The target was adenylate kinase from Bacteroidota, possibly a single domain of it: MKTFNNIIFIGGIHGVGKSSVCYNICSKLNIHHLSASELIKWDELNEDPKNKKVVDIPDTQKRLIIGLQQAVKDNKHYLLDGHYCLLNNGSEVTHVPLETFKQINPKLLILILGDISEIKDKLEVRDHKRYDVGLLKSLQNEELTYAKHLSKSLGIDLLIGNKDEYSVIMNSLPKFLGEND

The starting binder was a nanobody of 124 residues: QVQLQESGGGLVQAGGSLKLSCTASGLTIKNYLMGWFRQIARKKREFVASIIALADYTNYLDSVKGRFIISRDDAKNTLYLQMNSLKPEDTAVYYCAATSVYLLSNPSEFFDYWGQGTQVTVSS

Co-folded model of the target and the binder:
């Protein structure tokens, strides 16, 4: 049973600039921000905020759906801020399961891409540790590959942008919010 | 003001090669989905190739795979299409296009910016 019909999903790896894109979208359009990490209560699962690895991906995704059931109201639209791919404890790129996306039932997928060199520099300053360029590149490339797979599997559109150029995303979103009906 | 300017078209014998260029102003091609399309008279524009720089992604029309190579030079803000082993059926006006949107169902309808086109003619 589908329980949601008012969610747009936005992904992109850490450091890509997704927060500023989300802020601008929600400040200009009638859509409310939800953070996947906040809905999962990420701090309770992982006490090290610099650790981007997910200990138990299946449990985390179940907690996300429970959080959405509590937070989502029928008369609003939501921009769900998350990731298409995660790193497991072995630093391996892992997909968020297709079944999780089927339960979210998004109307639209959005992916924010970024320059790997800029992302690496931003994360190294923020976290005070070195990041592997190859791993960041692999993670972002897999985000794109998997997002395209999800778009095909769910029969919904995928919009791609970056922090410096997302005006077409902004101009396309009202169609999905029903503002022209 | 965004402008895309194609060059490098011309007349070539079958089996020959051409390299098309598209110089952009008013946008940074690294931040866009860049593409090449072609049009034979009285027909719809046909997708040829696309590139997403930020994700090392390229895509090609099946009939040009292995013969055409899309590439870019970010410092010159220029997109390229190397066309090898040209055939008479490759004869068309070739267009450079740009978008920050990828739509699975209708990708050509959502390109926001287009060049004026450059003619490629392949003689038998």
């Amino acid at each position: 049973m589908k329980t949601f019909n008012n969610i747009i999903f936005i992904g992109g790896i850490h450091g890509v600039g997704k927060s500023s894109v989300c802020y601008n979208i929600c400040s200009k359009l009638n859509i409310h921000h939800l953070s996947a990490s906040e809905l999962i209560k990420w701090d309770e699962l992982n006490e090290d905020p610099k650790n981007k690895k997910v200990v138990d991906i299946p449990d985390t995704q179940k907690r996300l759906i429970i959080g959405l059931q509590q937070a989502v109201k029928d008369n609003k639209h939501y921009l769900l801020d998350g990731h298409y791919c995660l790193l497991n404890n072995g630093s391996e790129v892992t997909h968020v399961p297709l079944e999780t996306f089927k339960q979210i039932n998004p109307k639209l997928l959005i992916l924010i891409l970024g320059d790997i060199s800029e992302i690496k520099d931003k994360l190294e300053v923020r976290d005070h540790k070195r990041y592997d360029v190859g791993l960041l590149k692999s993670l972002q490339n897999e985000e794109l590959t998997y997002a395209k797979h999800l778009s095909k599997s769910l029969g919904i559109d995928l919009l791609i942008g970056n922090k410096d150029e997302y005006s077409v995303i902004m101009n396309s979103l009202p169609k999905f919010l029903g503002e022209n009906d | 003001q965004v402008q895309l300017q194609e060059s490098g078209g011309g007349l070539v014998q079958a089996g020959g090669s051409l390299k098309l260029s598209c110089t952009a102003s008013g946008l940074t091609i690294k931040n866009y989905l860049m593409g090449w399309f072609r049009q034979i008279a009285r027909k719809k524009r046909e997708f040829v190739a696309s590139i997403i720089a930020l994700a090392d992604y390229t895509n090609y029309l099946d009939s040009v795979k292995g013969r055409f190579i899309i590439s870019r030079d970010d410092a010159k803000n220029t997109l390229y299409l190397q066309m090898n082993s040209l055939k008479p059926e490759d004869t068309a006006v070739y267009y450079c296009a740009a978008t920050s949107v990828y739509l699975l169902s209708n990708p050509s309808e959502f390109f926001d910016y287009w060049g004026q086109g450059t003619q490629v003619t392949v003689s038998s």

The site combined target helices (K137, Q140, N141, L144, K148, K152, V168), strands (L113, L158, L159, I160) and loops (G114, D115, N162, E165), mixing hydrophobic surface with charges of both signs. The nanobody met it with all three of its binding loops, CDR1, CDR2 and CDR3. Numbering runs sequentially along each chain and follows no antibody scheme.

Every structure and outcome here was computed, and none was confirmed by experiment. Each trial made one or two substitutions in the binder and was compared with the current lead, the best design up to that point.

Trial 1 made L104->S in CDR3. Computationally, this binder bound comparably to the starting design, which remained the lead. The leucine had only grazed the target around S151 and K152, and serine did much the same, so there was probably little to lose.

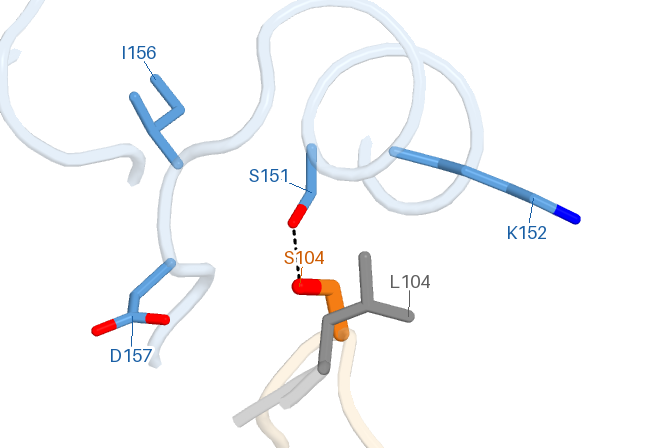
L104->S near target S151, K152, I156 and D157, with the old side chain in gray, the new one in orange and target residues in blue. Here and below, any dashes link polar atoms that lie close in one sampled model; the text goes by what most predictions agree on, which may be fewer bonds.

For trial 2, Y57->D in CDR2 with L103->S in CDR3, predicted binding was higher, and the pair was carried forward. The tyrosine had hydrogen-bonded to target K148. Aspartate turned that into a salt bridge while still resting against L144. Serine gave up the leucine's packing on target D157 and L159, but binder S100 and Y102 gained backbone hydrogen bonds to target I160 and L158. Either the charge pairing or this strand-like pairing of backbones could explain the gain.

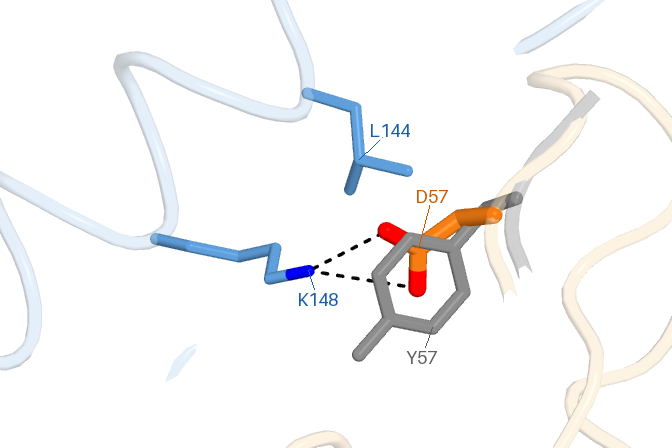
Y57->D beside target L144 and K148.

With Y102->V in CDR3, trial 3 gave far stronger predicted binding and became the current lead. Valine kept the backbone bond to target L158 and the packing against K148 and L158, and added I160. Branched at its first side-chain carbon, valine favors an extended backbone, which may suit a residue lying along a target strand. Over in CDR1, binder T28 also gained a hydrogen bond to target E165.

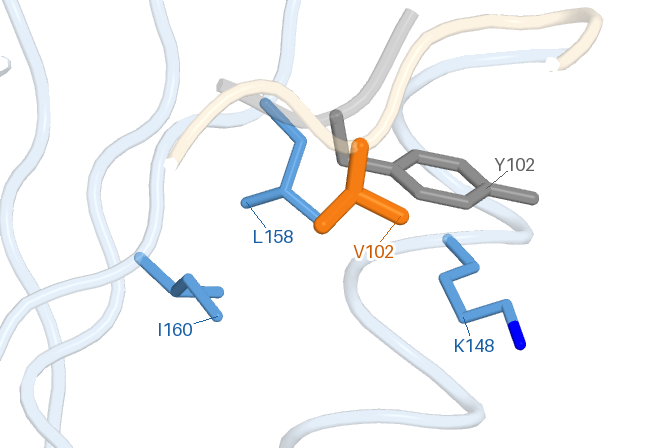
Y102->V among target K148, L158 and I160.

Trial 4 combined N31->Q in CDR1 with S100->N in CDR3, and the binder was predicted to bind far worse. Binder N31 had hydrogen-bonded to target E165, whereas the longer glutamine bonded to N162. Binder T28 lost its hold on E165 too. Asparagine at 100 kept the serine's bonds to target I160, so the visible damage was around E165, though either substitution could have caused it.

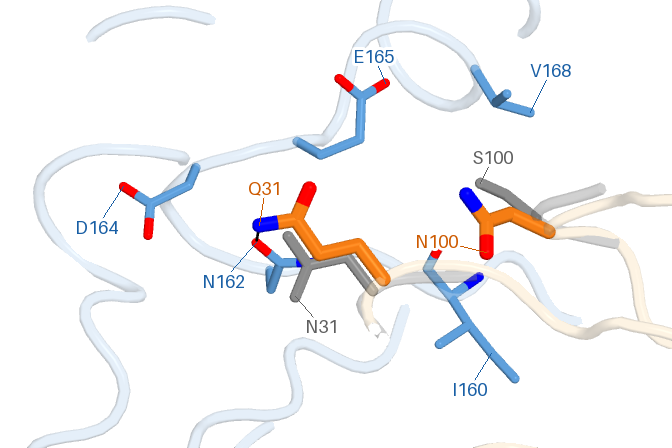
N31->Q and S100->N with target I160, N162, D164, E165 and V168.

Trial 5 tried L27->I in CDR1 and Y113->N in CDR3. In the model it bound comparably to the current lead, and it was not kept. The old residues had only brushed target E165 and V168, and neither replacement made a lasting contact. The binder shifted, losing the bonds from T28 to target E165 while picking up packing on D115, I160 and E165, which may have evened things out.

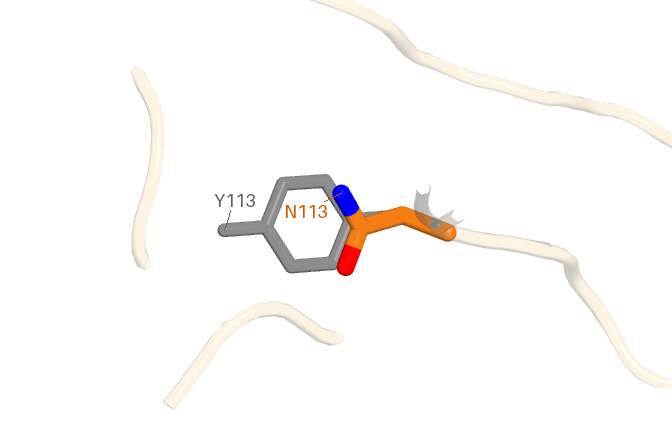
Y113->N, with the old binder laid onto the new pose and no target residue near enough to draw.

For V101->F in CDR3, trial 6, predicted binding was far lower. Valine had packed against target L159, and phenylalanine reached D157 as well. But the binder moved, and its T28 and N31 lost their hydrogen bonds to target E165. The ring was probably too bulky to fit without disturbing the rest of the interface.

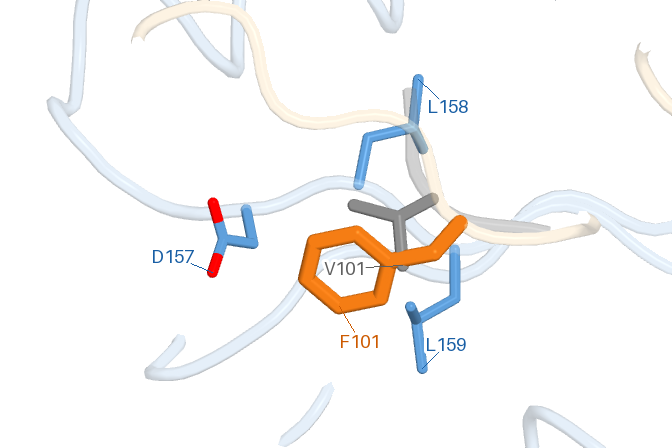
V101->F beside target D157, L158 and L159.

With N31->V in CDR1 and I52->T in CDR2, trial 7 had far weaker predicted binding than the current lead. Valine cannot make the asparagine's side-chain hydrogen bond to target E165, and threonine offers less hydrophobic surface than the isoleucine that had lain against L144. The model could not place this variant reliably, so those explanations rest on the old contacts alone.

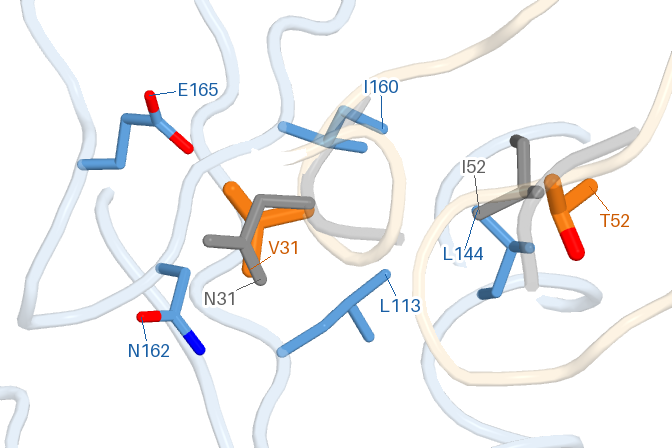
N31->V and I52->T, laid onto the earlier design's pose, with target L113, L144, I160, N162 and E165.

Trial 8 paired D56->T in CDR2 with S100->N, and the binder ended up far worse in predicted binding. Again no trustworthy pose emerged. Threonine lacks the charge that had let binder D56 form a salt bridge with target K137, a plausible cost. However, asparagine at 100 had also been part of the large drop in trial 4, and the two effects could not be separated.

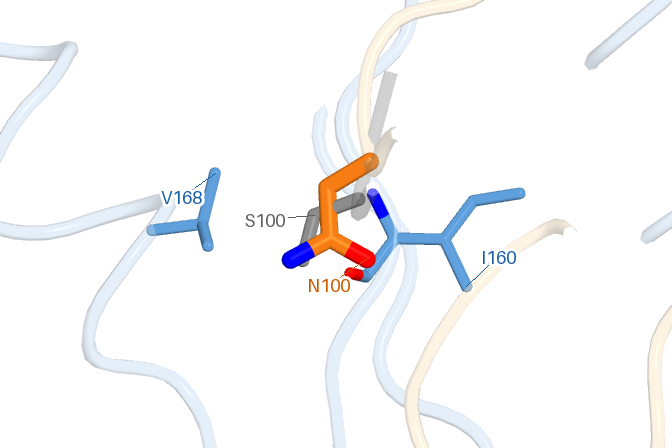
S100->N near target I160 and V168.

Trial 9 brought Y32->N in CDR1 and S100->I. Computationally, it compared very unfavorably with the current lead. Asparagine replaced the tyrosine's packing on target E165 with a hydrogen bond. Isoleucine kept the backbone bond to I160, gave up the serine's side-chain bond, and spread across L159, I160, V168 and I169. These reasonable-looking contacts do not explain the drop, although losing the aromatic ring or crowding position 100 might.

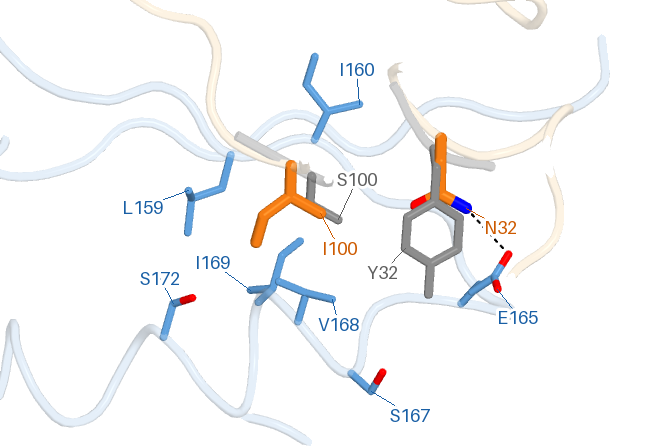
Y32->N and S100->I with target L159, I160, E165, S167, V168, I169 and S172.

For trial 10, S100->A with L104->D, both in CDR3, predicted binding was lower. Aspartate swapped the leucine's packing on target K152 for a salt bridge. Alanine kept the backbone bond to I160 and the contact with V168, but had no hydroxyl to bond to the I160 backbone. Losing that bond with little added packing may have outweighed the new charge pair.

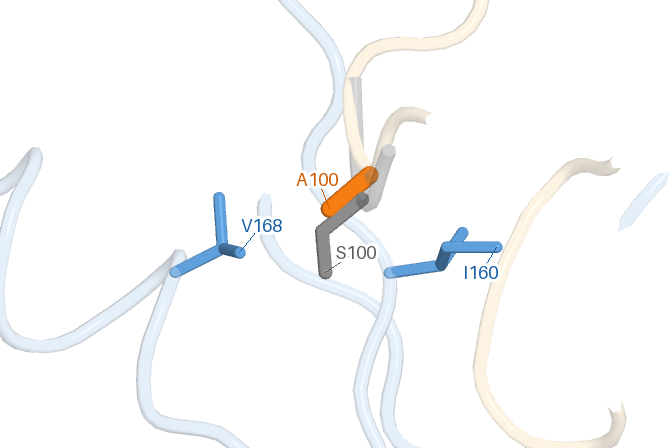
S100->A beside target I160 and V168.

With T28->A in CDR1 and L54->Y in CDR2, trial 11 was predicted to bind far more weakly. Alanine lost the threonine's hydrogen bonds to target E165, and binder N31 let go of that glutamate too. Tyrosine kept the leucine's contacts with target L113, G114 and Q140 and extended to D115 and N162. Meanwhile, binder A55 came off target L144 and binder S100 lost its side-chain bond to I160. The wider footprint did not appear to offset these losses, and may have contributed to them.

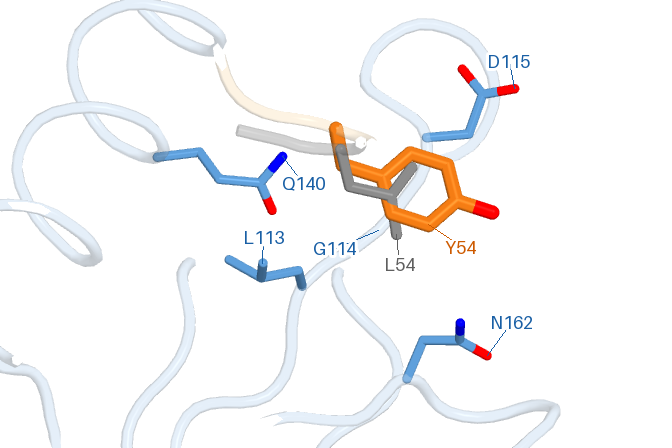
L54->Y among target L113, G114, D115, Q140 and N162.

Trial 12 made S100->V and F111->Y in CDR3. This binder was predicted to bind better and became the current lead. Valine gave up the serine's hydroxyl bond but kept the backbone bond to target I160, and it packed against L159, I160 and V168. Binder Y32 also gained a hydrogen bond to target E165. Neither aromatic residue at 111 made steady contact, so valine is the likelier contributor, though it was not tested alone. It may fill this hydrophobic patch better than alanine, with less bulk than isoleucine.

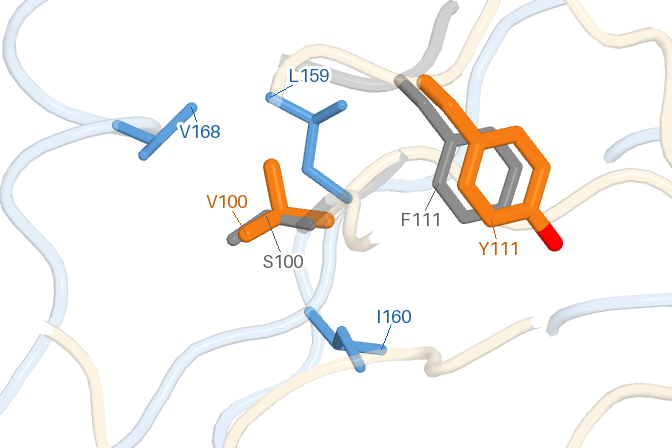
S100->V and F111->Y, with target L159, I160 and V168.

Trial 13 brought together L104->D and Y113->N. Computationally, it bound more favorably than the current lead, and both substitutions were kept. Aspartate traded the leucine's packing on target K148 and K152 for a salt bridge with K152, while asparagine gave up the tyrosine's contact with V168. The salt bridge is the more obvious source of the gain. It had also formed in trial 10, which suggests that alanine at 100 was the liability there.

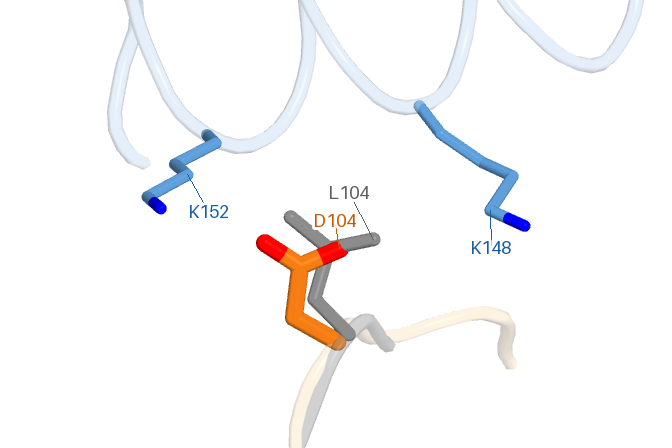
L104->D beside target K148 and K152.

For trial 14, V102->E with D104->Y, predicted binding was far lower. Glutamate kept the backbone bond to target L158 but lost the packing on I160, and it formed no salt bridge with nearby K148. Tyrosine lay against K152 and G155, but the salt bridge to K152 was gone. Binder T28 also came away from target E165. The pair had put a charge on a largely hydrophobic spot and removed one beside a lysine, and both probably hurt.

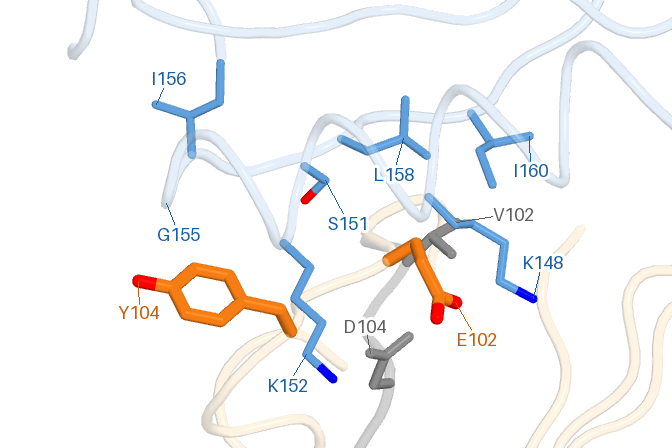
V102->E and D104->Y with target K148, S151, K152, G155, I156, L158 and I160.

With N31->D and L33->I in CDR1, trial 15 showed weaker predicted binding. Aspartate hydrogen-bonded to target N162 instead of E165, as glutamine had, and binder T28 again lost its bonds to E165. Unlike asparagine, a charged aspartate cannot donate a hydrogen bond to glutamate and would tend to repel it. Isoleucine made firmer contact with target I160 than leucine had, but binder I52 lost its own contact there.

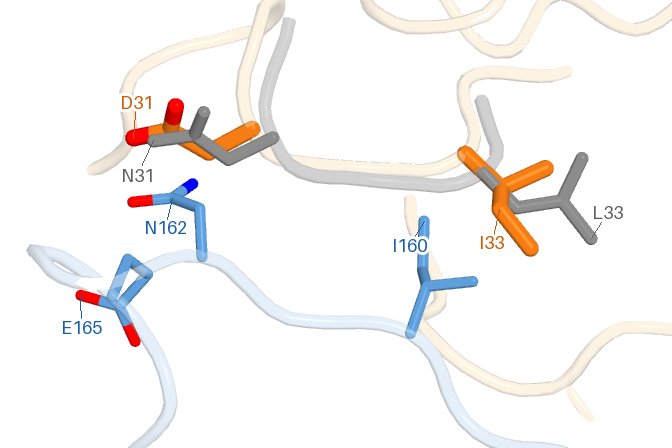
N31->D and L33->I near target I160, N162 and E165.

Trial 16 made K30->R in CDR1 and D112->A in CDR3. The binder was predicted to bind about as well as before, so the lead stood. Arginine formed a salt bridge with target D115, which the lysine had only skimmed, and alanine lost the aspartate's faint contact with V168. A salt bridge at the rim may be worth little when water competes for both charges.

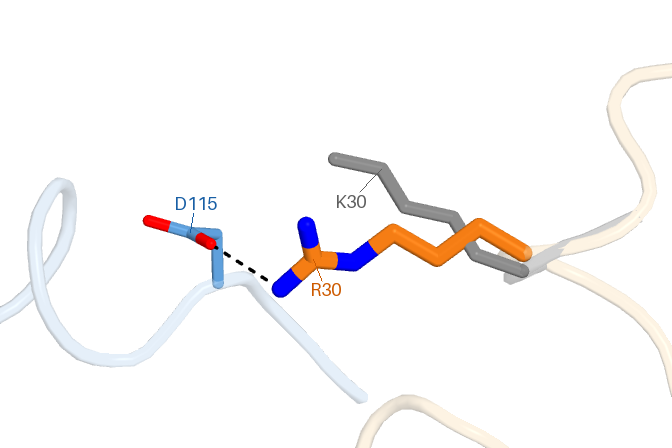
K30->R beside target D115.

Trial 17 changed only T28->P in CDR1, and computationally it bound less favorably than the current lead. Threonine had hydrogen-bonded to target E165 through its backbone and side chain. Proline has neither a backbone NH nor a hydroxyl, and it made no lasting contact. Binder N31 lost its bond to E165 as well, suggesting that these neighbors hold the glutamate together.

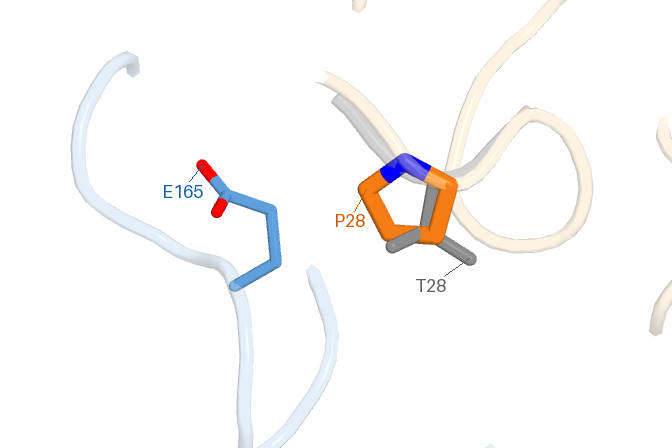
T28->P near target E165.

For trial 18, L33->F in CDR1 with D57->S in CDR2, predicted binding was far lower. Phenylalanine, like leucine, hardly reached target I160. Serine lost the aspartate's salt bridge to K148 and most of its contact with L144. Nearby, binder A55 came off target L113, and binder D56 lost a hydrogen bond to target N141. A loosened CDR2 is the natural reading, though the larger ring at 33 may have played a part.

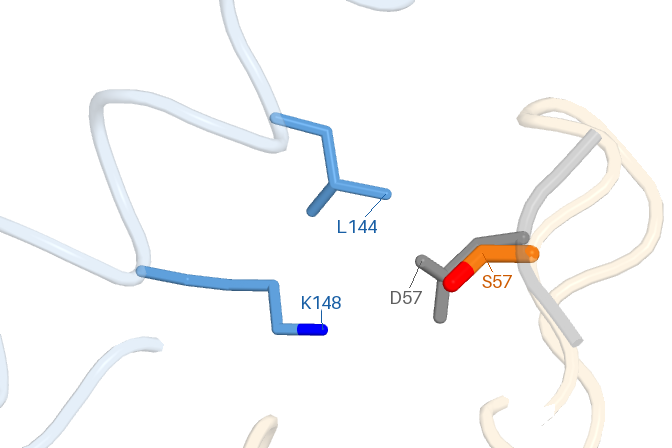
D57->S beside target L144 and K148.

The best design overall was the one from trial 13, carrying Y57->D, S100->V, Y102->V, L103->S, L104->D, F111->Y and Y113->N. It was predicted to bind far better than the start, with a confidently modelled interface.

Its sequence was: QVQLQESGGGLVQAGGSLKLSCTASGLTIKNYLMGWFRQIARKKREFVASIIALADDTNYLDSVKGRFIISRDDAKNTLYLQMNSLKPEDTAVYYCAATVVVSDSNPSEFYDNWGQGTQVTVSS

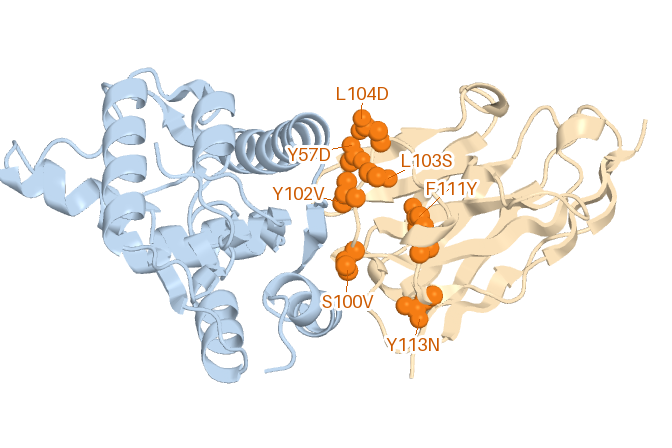
The whole final complex, with the target in pale blue, the binder in pale orange and side chains that differ from the start as orange spheres.

For this target, the predictions favor a CDR3 that lies along the L158 to I160 strand, bonding backbone to backbone from binder positions 100 and 102. Compact hydrophobic side chains suited this stretch, with valine at 100, 101 and 102. The clearest evidence came from single substitutions, in which valine did far better than phenylalanine at 101 and tyrosine at 102.

Around that core, the predictions favor aspartates at binder positions 56, 57 and 104, facing target K137, K148 and K152, although none was tested in isolation. Binder I52, L54 and A55 supplied hydrophobic cover for target L113 and L144. Target E165 was best served by neutral hydrogen-bond donors in CDR1: T28, N31 and Y32.

The predictions argue against aromatic bulk at binder positions 101 and 102, proline at 28, and probably asparagine at 100 or acidic residues at 31 and 102. Extra contacts at one position often failed to improve predicted binding, especially when CDR1 lost its hold on target E165 along the way.